# Mutating a minibinder against a SnoaL-like domain

The target is a SnoaL-like domain-containing protein from Microcoleaceae.

Target sequence: MLTLHVSTNHEVTIHHNTAKCQSAYQIYRIDPSRQAGENRLDTAGNYFHSLIQTTDGHWLIDGIKQTVVIVSGNPQVHGALRATY

Starting binder: SNPMMSAEEEILGLLEALSAELQRAIDEVIEMGPESDEEMKALIYEKHAAIGKKNNVKIEVEIIIQ

Backbone model:
């Protein structure tokens, strides 16, 4: 499976011994062993990280929220995507 | 470990490693070939929970399938 990972818009906010980061991502996945229309699965979304600084001055991630939007199907094939109504 | 690194640089480096681990987990689930949306979500939740336990990090994930 071939992948392309794009990560953008990192916004870091540091307040005393805490920090937060929000970012956007998009990942394109192609499986060349599958037929066209079934060979791609893209994901996109956001990360929301929270961090703390330890007493020795190192940073640690203490939480993460990830939103994951999974797009199934080929964008060139209208109506192939799953619909929620 | 690098005293010349800014706090922002250290923080961004930490995010990249954990984010990569989470994305590899999604790639693994896709390669497993789940047969339904429900199976795919369940596998993603399971792997994310394991990563959270391994790293002592609270993980929250929201999955939307279009």
């Amino acid at each position: 499976m071939l992948t392309l990972h794009v990560s953008t818009n990192h916004e870091v906010t540091i307040h005393h011994n805490t920090a937060k980061c929000q970012s956007a991502y998009q990942i394109y996945r192609i499986d060349p062993s599958r037929q066209a229309g079934e060979n791609r699965l893209d994901t996109a979304g956001n990360y929301f990280h929270s961090l703390i600084q330890t007493t020795d001055g190192h940073w640690l991630i203490d939480g993460i929220k990830q939103t994951v939007v999974i797009v199934s199907g080929n964008p060139q094939v209208h109506g192939a995507l799953r619909a929620t109504y | 470990s690098n005293p010349m690194m800014s706090a922002e640089e250290e923080i961004l480096g930490l995010l990249e490693a954990l984010s990569a681990e989470l994305q590899r987990a999604i790639d693994e689930v896709i390669e497993m070939g789940p047969e339904s949306d429900e199976e795919m979500k369940a596998l993603i939740y399971e792997k994310h929970a394991a990563i959270g336990k391994k790293n002592n990090v609270k993980i929250e994930v929201e999955i939307i399938i279009q």

Every structure and outcome here is a computed prediction, not a measurement.

## Step 1: A7L

Binder Ala7, in the first helix, only grazes target Ile14 and Trp59. In which direction does A7L push predicted binding?

Downward. Leucine packs against both residues, but binder Glu10 loses its packing and hydrogen bond with target Trp59, so the added bulk may displace a more useful contact. The starting design remains the parent sequence, the best so far, on which the next mutation is made.

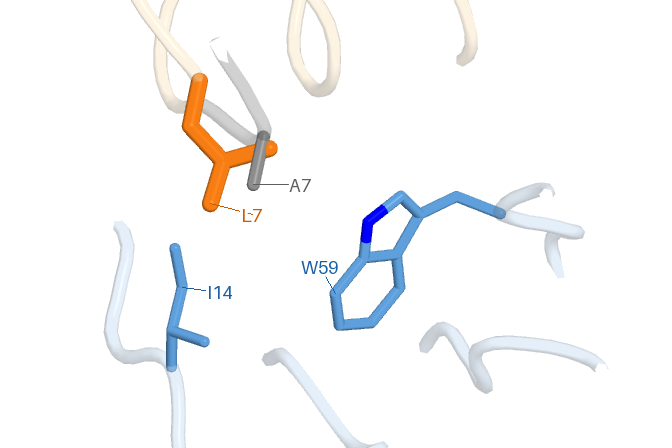
A7L beside target Ile14 and Trp59, with the old side chain gray, the new one orange and target residues blue. These views use one predicted model apiece and draw its polar contacts as dashes; the description keeps to bonds found in a majority of the models.

## Step 2: L15V and I64F

In the binder, helical Leu15 touches target Cys21, His49, Leu51 and Ile61. On its strand, Ile64 pairs backbones with target Val68 and Ile70 and rests against Val69. Is the L15V, I64F variant predicted to bind more strongly?

Yes, and it becomes the parent sequence. Val15 keeps only Cys21 and His49, while Phe64 retains the isoleucine's partners. Binder Asp27 gains a hydrogen bond to target His5, and binder Ile63 meets target Val68. Helix and strand may settle better together, though neither mutation can be credited alone.

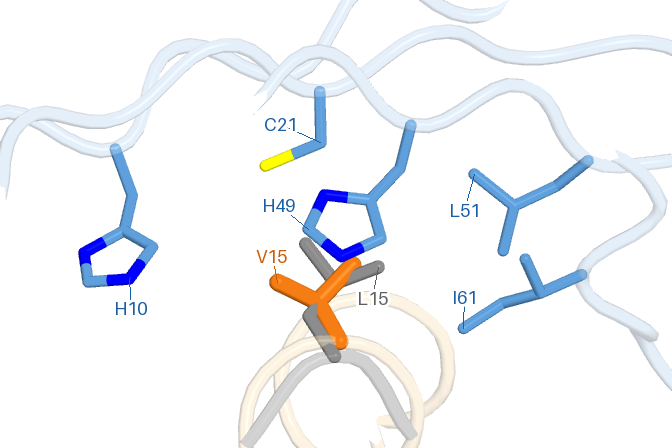
L15V among target His10, Cys21, His49, Leu51 and Ile61.

## Step 3: E31G

Binder Glu31, late in the first helix, just brushes target Met1. Compared with the parent sequence, does E31G improve binding?

No, predicted binding declines. Glycine makes no lasting target contact. So little contact is lost that the cause may lie within the binder, perhaps in glycine's poor support for helices.

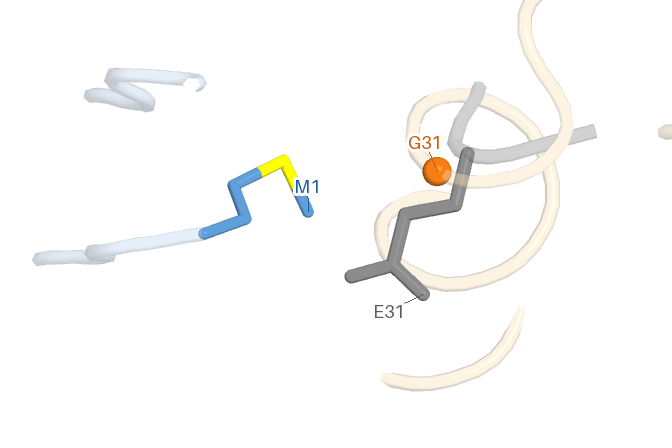
E31G near target Met1.

## Step 4: E10M

Glu10, in the binder's first helix, lies against target Trp59 and hydrogen-bonds to its backbone. Would you expect E10M to push affinity up or down?

Far down, in the prediction. No reliable bound arrangement emerges, so there are no new contacts to read. Methionine cannot reproduce the carboxylate's hydrogen bond and presumably offers too little in exchange.

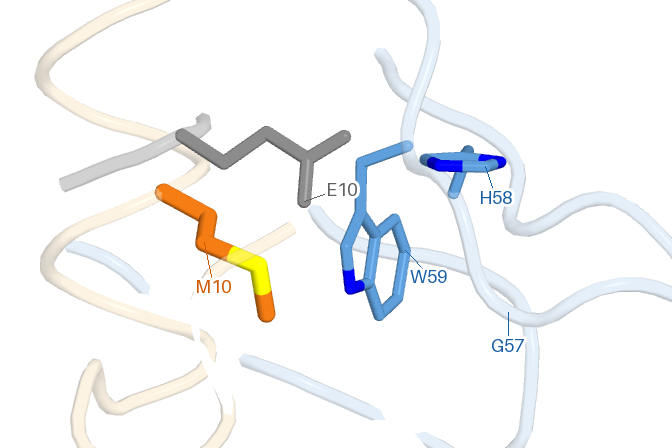
E10M beside target Gly57, His58 and Trp59.

## Step 5: I63F

Ile63, on the binder's strand, sits against target Val68. What do you predict I63F does to complex formation?

It is predicted to be disfavoured. Phenylalanine still touches Val68, but the binder shifts, and its Ser19 parts from target Tyr47 and His49. The ring may fit only at the helix's expense.

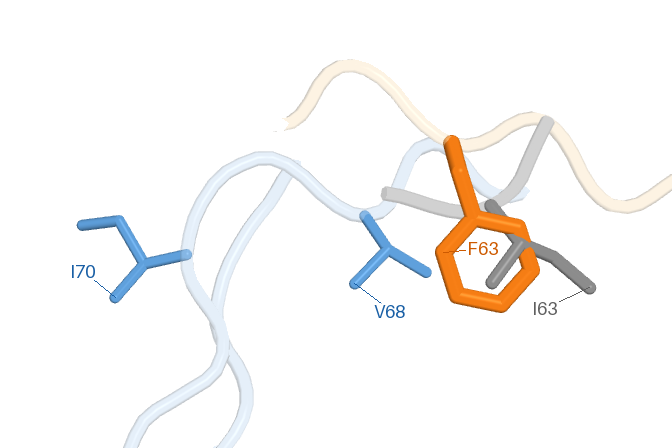
I63F with target Val68 and Ile70.

## Step 6: E35M and I65Y

Binder Glu35 is in a loop with no stable target partner, while its strand residue Ile65 leans on target Ile70. Weaker or stronger: the binder with E35M and I65Y?

Much weaker, as modelled. Met35 finds no partner, and Tyr65 meets target Val71 in place of Ile70. The binder moves, and its Ser19 again lets go of target Tyr47 and His49. A bulky ring on the strand is a plausible cause, though the two mutations are not separated.

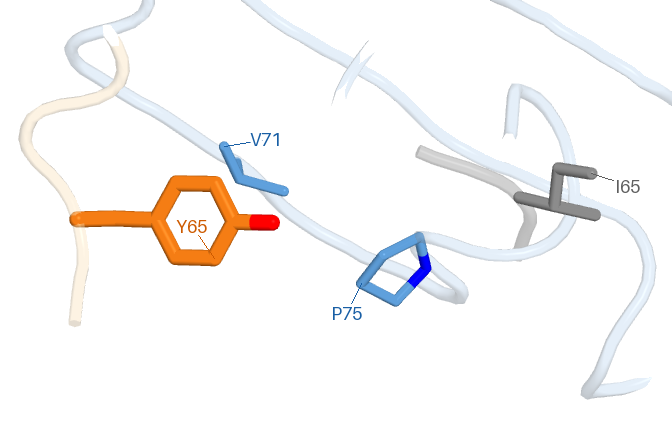
I65Y near target Val71 and Pro75, with the old binder overlaid on the new pose.

## Step 7: E10W

We return to binder Glu10, with its packing and hydrogen bond at target Trp59. Which way does E10W move predicted binding?

Nowhere much, and the parent sequence stays. Tryptophan gives up the hydrogen bond but spreads across target Gly57, His58 and Trp59. Its broad ring may repay the loss in a way that methionine cannot.

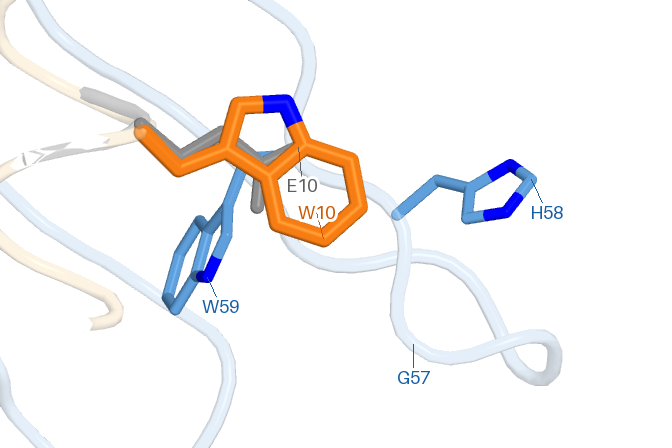
E10W alongside target Gly57, His58 and Trp59.

## Step 8: I30T and E31R

Near the end of the binder's first helix, Ile30 packs against target Met1, Arg29 and Leu41, and binder Glu31 skims Met1. Is the I30T, E31R variant predicted to bind more tightly?

No, far more weakly. Thr30 keeps only a faint touch on Met1, Arg31 holds nothing steadily, and binder Ser19 loses its contacts. The smaller, polar threonine probably removes a hydrophobic support, although arginine may share the blame.

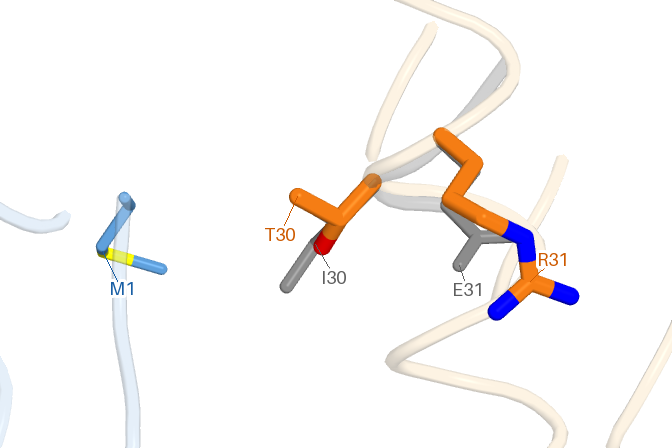
I30T and E31R near target Met1, with the old binder overlaid on the new pose.

## Step 9: E31P and V61F

Binder Glu31 hardly reaches target Met1, and Val61 on the binder's strand contacts target Gln66. Can you tell me whether E31P with V61F improves on the parent sequence?

It does not: computed binding falls sharply. Pro31 has no steady partner, while Phe61 adds target Val68. In the binder's helix, Ser19 and Gln23 lose hydrogen bonds to target Tyr47, and binder Leu22 leaves target Ile64. Proline may distort the helix, the ring may crowd the interface, or both.

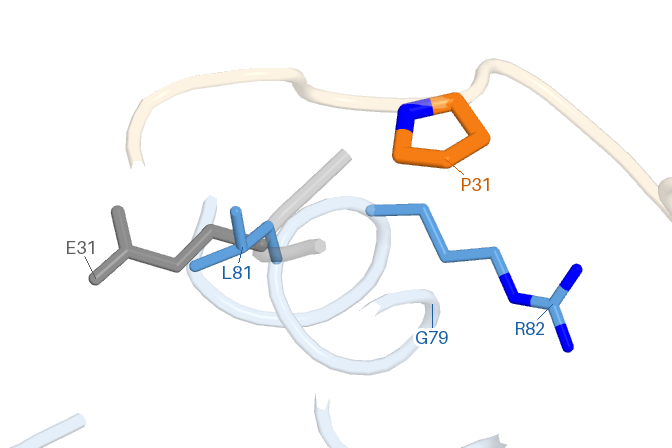
E31P with target Gly79, Leu81 and Arg82, the old binder overlaid on the new pose.

## Step 10: Q23W and F64I

The binder's helical Gln23 touches target His5, Ile27 and Tyr47, hydrogen-bonding to the last. Binder Phe64 lies on target Val69. In your opinion, do Q23W and the reversion F64I raise or lower affinity?

They lower predicted affinity. Trp23 keeps the glutamine's contacts and adds target Ser7, and the restored isoleucine preserves the strand pairing. Yet binder Ile63 leaves target Val68, and binder Ser19 loses its backbone hydrogen bond to Tyr47. The reversion may undo part of step 2, but tryptophan's bulk could also be responsible.

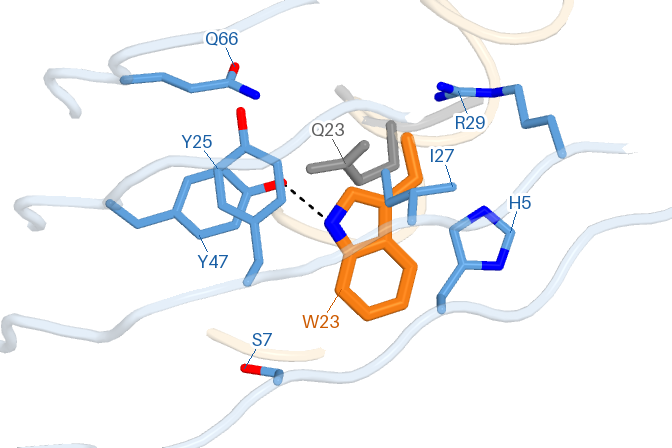
Q23W among target residues including His5, Ser7, Ile27 and Tyr47.

## Step 11: E35Y and E62D

The binder's loop residue Glu35 has no regular partner, and its strand residue Glu62 pairs backbones with target Gln66 and Val68. What is your forecast for complex formation with E35Y and E62D?

It is predicted to be essentially unaffected, so neither is kept. Tyr35 grazes target His78, while Asp62 keeps the pairing and adds a salt bridge to target Lys65. That bridge may earn little because charged groups also interact well with water.

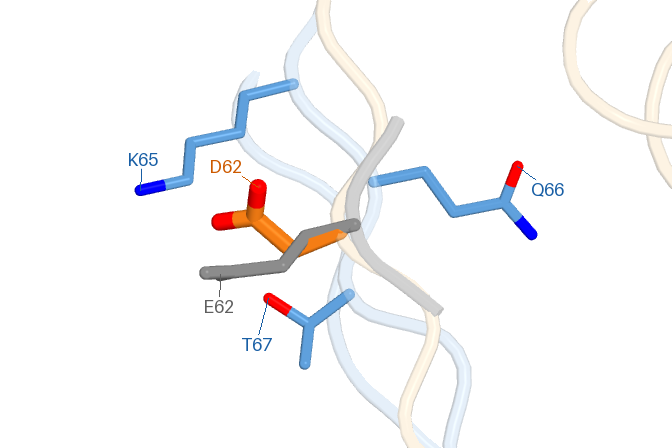
E62D beside target Lys65, Gln66 and Thr67.

## Step 12: S19Y and E60D

Ser19, midway along the binder's first helix, hydrogen-bonds to target His49 and meets Tyr47 through packing and a backbone hydrogen bond. Binder Glu60 pairs with the target's strand and touches its Lys65. Stronger or weaker with S19Y and E60D?

Weaker, by prediction. Tyr19 reaches target Ser7, Tyr25 and Tyr47 but makes neither hydrogen bond. Asp60 stays paired but loses Lys65. Either loss could outweigh the new packing.

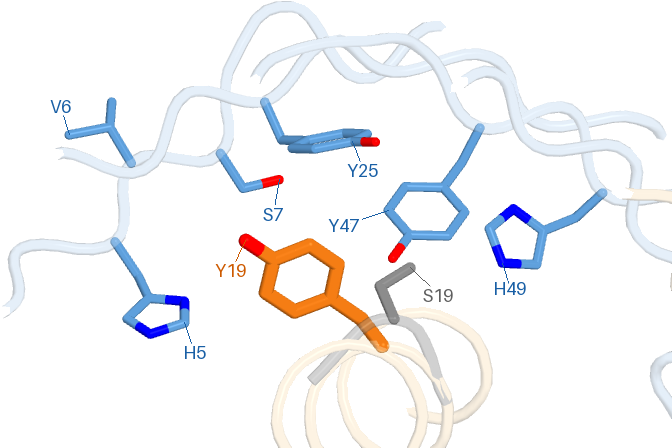
S19Y among target residues including Ser7, Tyr25, Tyr47 and His49.

## Step 13: D37E

Asp37, in the binder's second helix, makes no persistent target contact. In which direction does D37E send modelled binding?

Downward. Glutamate carries the same charge and likewise finds no partner, while binder Glu62 picks up target Lys65. The contacts do not explain this result.

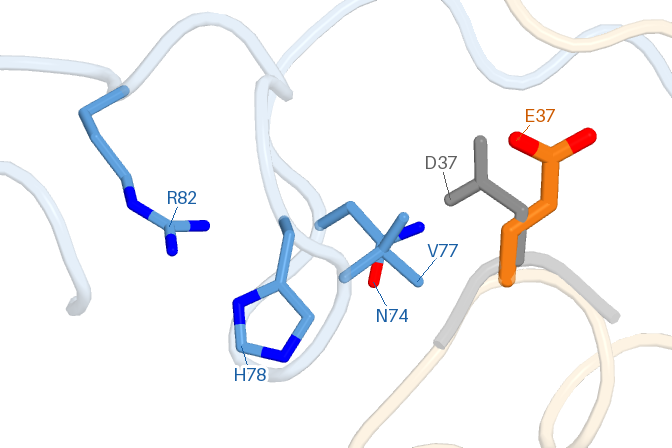
D37E with target Asn74, Val77, His78 and Arg82.

## Step 14: E16F

Glu16, in the binder's first helix, also lacks a steady target partner. Is the E16F variant predicted to bind more strongly?

No, much more weakly. Phenylalanine reaches target His10, but one turn along the helix, binder Ser19 loses target Tyr47 and His49. Accommodating the ring may draw the helix out of position.

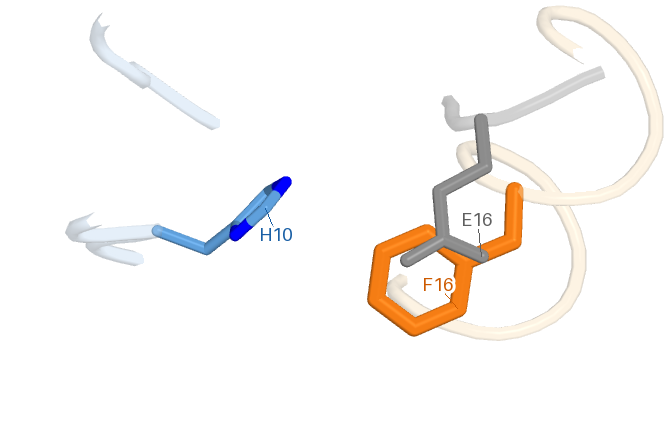
E16F beside target His10.

## Step 15: I59L

Ile59, on the binder's strand, nestles against target Ile64. Does I59L bind better than the parent sequence?

No, predicted binding drops steeply. Leucine keeps that contact and adds target Tyr85, so the contacts offer no clear explanation. One possibility is that the strand needs isoleucine's shape, since side chains that branch next to the backbone generally favour strands.

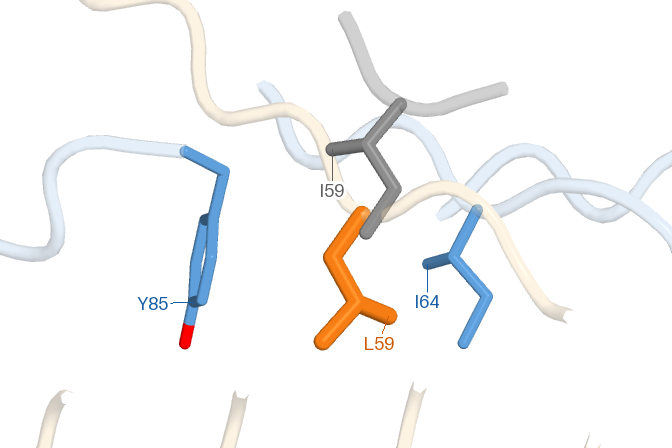
I59L with target Ile64 and Tyr85.

## Step 16: E31R

Binder Glu31, with its glancing touch on target Met1, now becomes arginine with no accompanying mutation. Would you say E31R pushes affinity up or down?

Down, as computed, even though arginine packs against Met1. With glycine also unfavourable, glutamate's negative charge may matter here. The larger drop in step 8 suggests that I30T does additional harm there.

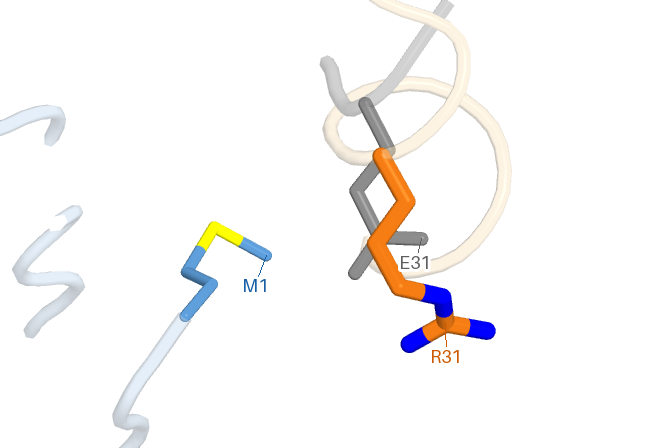
E31R near target Met1.

## Step 17: E10L and D27H

Binder Glu10 holds target Trp59. Further along the same helix, Asp27 hydrogen-bonds to target His5 and forms a salt bridge with target Arg29. How will E10L and D27H affect complex formation?

It is predicted to be less favourable. Leu10 has no lasting contact. His27 packs against target Ile27 and Arg29, replacing the salt bridge with a hydrogen bond. Losing either carboxylate's interactions could account for the decline.

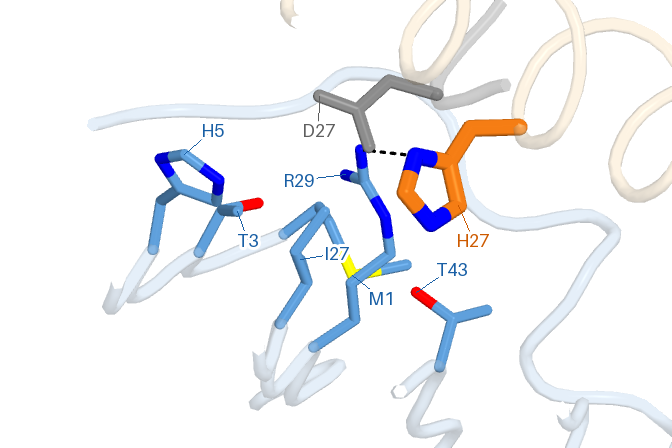
D27H among target residues including His5, Ile27 and Arg29.

## Step 18: S19N

The parent sequence is still the one from step 2, whose Ser19 engages target Tyr47 and His49. Weaker or stronger: the binder with S19N?

Stronger, in the prediction, and the mutation is kept. Asparagine retains the Tyr47 packing and the His49 hydrogen bond, though not the backbone bond to Tyr47. Binder Leu18 gains target Ile64, while binder Asp27 loses its bond to target His5. A slightly longer polar side chain may hold His49 while letting the helix sit more comfortably.

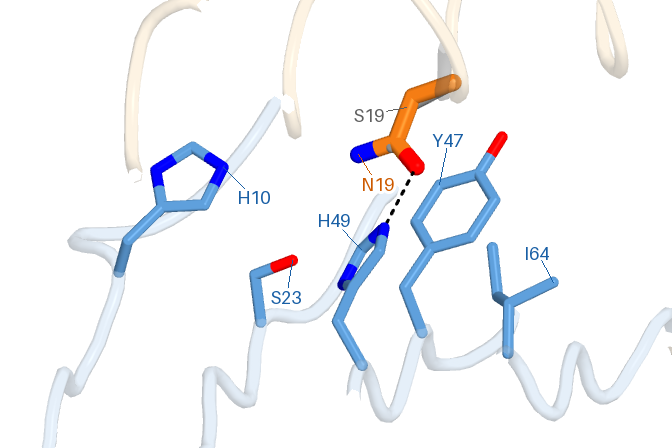
S19N among target His10, Ser23, Tyr47, His49 and Ile64.

## What this target wants from a binder

The best design carries L15V, S19N and I64F. It is predicted to bind far better than the starting design, with a confidently modelled interface.

Final binder: SNPMMSAEEEILGLVEALNAELQRAIDEVIEMGPESDEEMKALIYEKHAAIGKKNNVKIEVEIFIQ

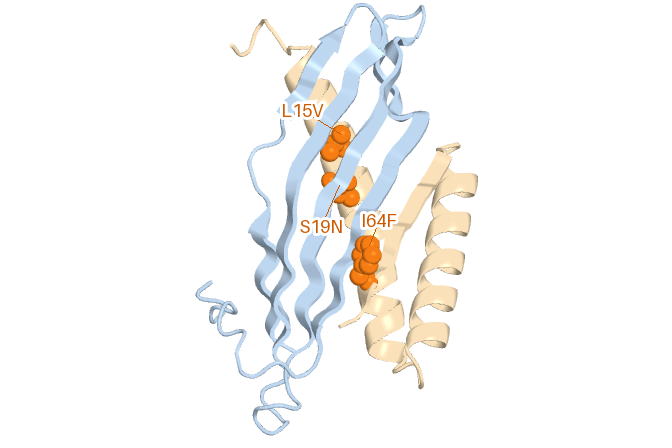
The final complex, with the target pale blue, the binder pale orange and the side chains changed by L15V, S19N and I64F as orange spheres.

The predictions favour a binder strand whose positions 58, 60, 62, 64 and 66 pair backbones with the target from Asp62 to Ile70. Between them, the binder does best with the branched Ile59, Val61, Ile63 and Ile65. Even leucine is costly at 59, and aromatic rings fare worse at 63 and, in paired mutations, at 61 and 65. Phenylalanine at 64 is favoured together with valine at 15.

Alongside, the predictions favour a helix that lays hydrophobic Ile11, Leu14, Val15, Leu18, Leu22, Ile26 and Ile30 on the target's sheet. Polar binder residues complete the fit: Asn19 at target His49, Gln23 at target Tyr47, and Asp27 at target Arg29. Binder position 10 suits glutamate or tryptophan, both of which engage target Trp59.

They argue against bulky hydrophobic residues at binder positions 7 and 16, and for keeping its Glu31 and Asp37 despite their scant contact. Above all, they discourage adding a local contact that loosens the helix's hold elsewhere.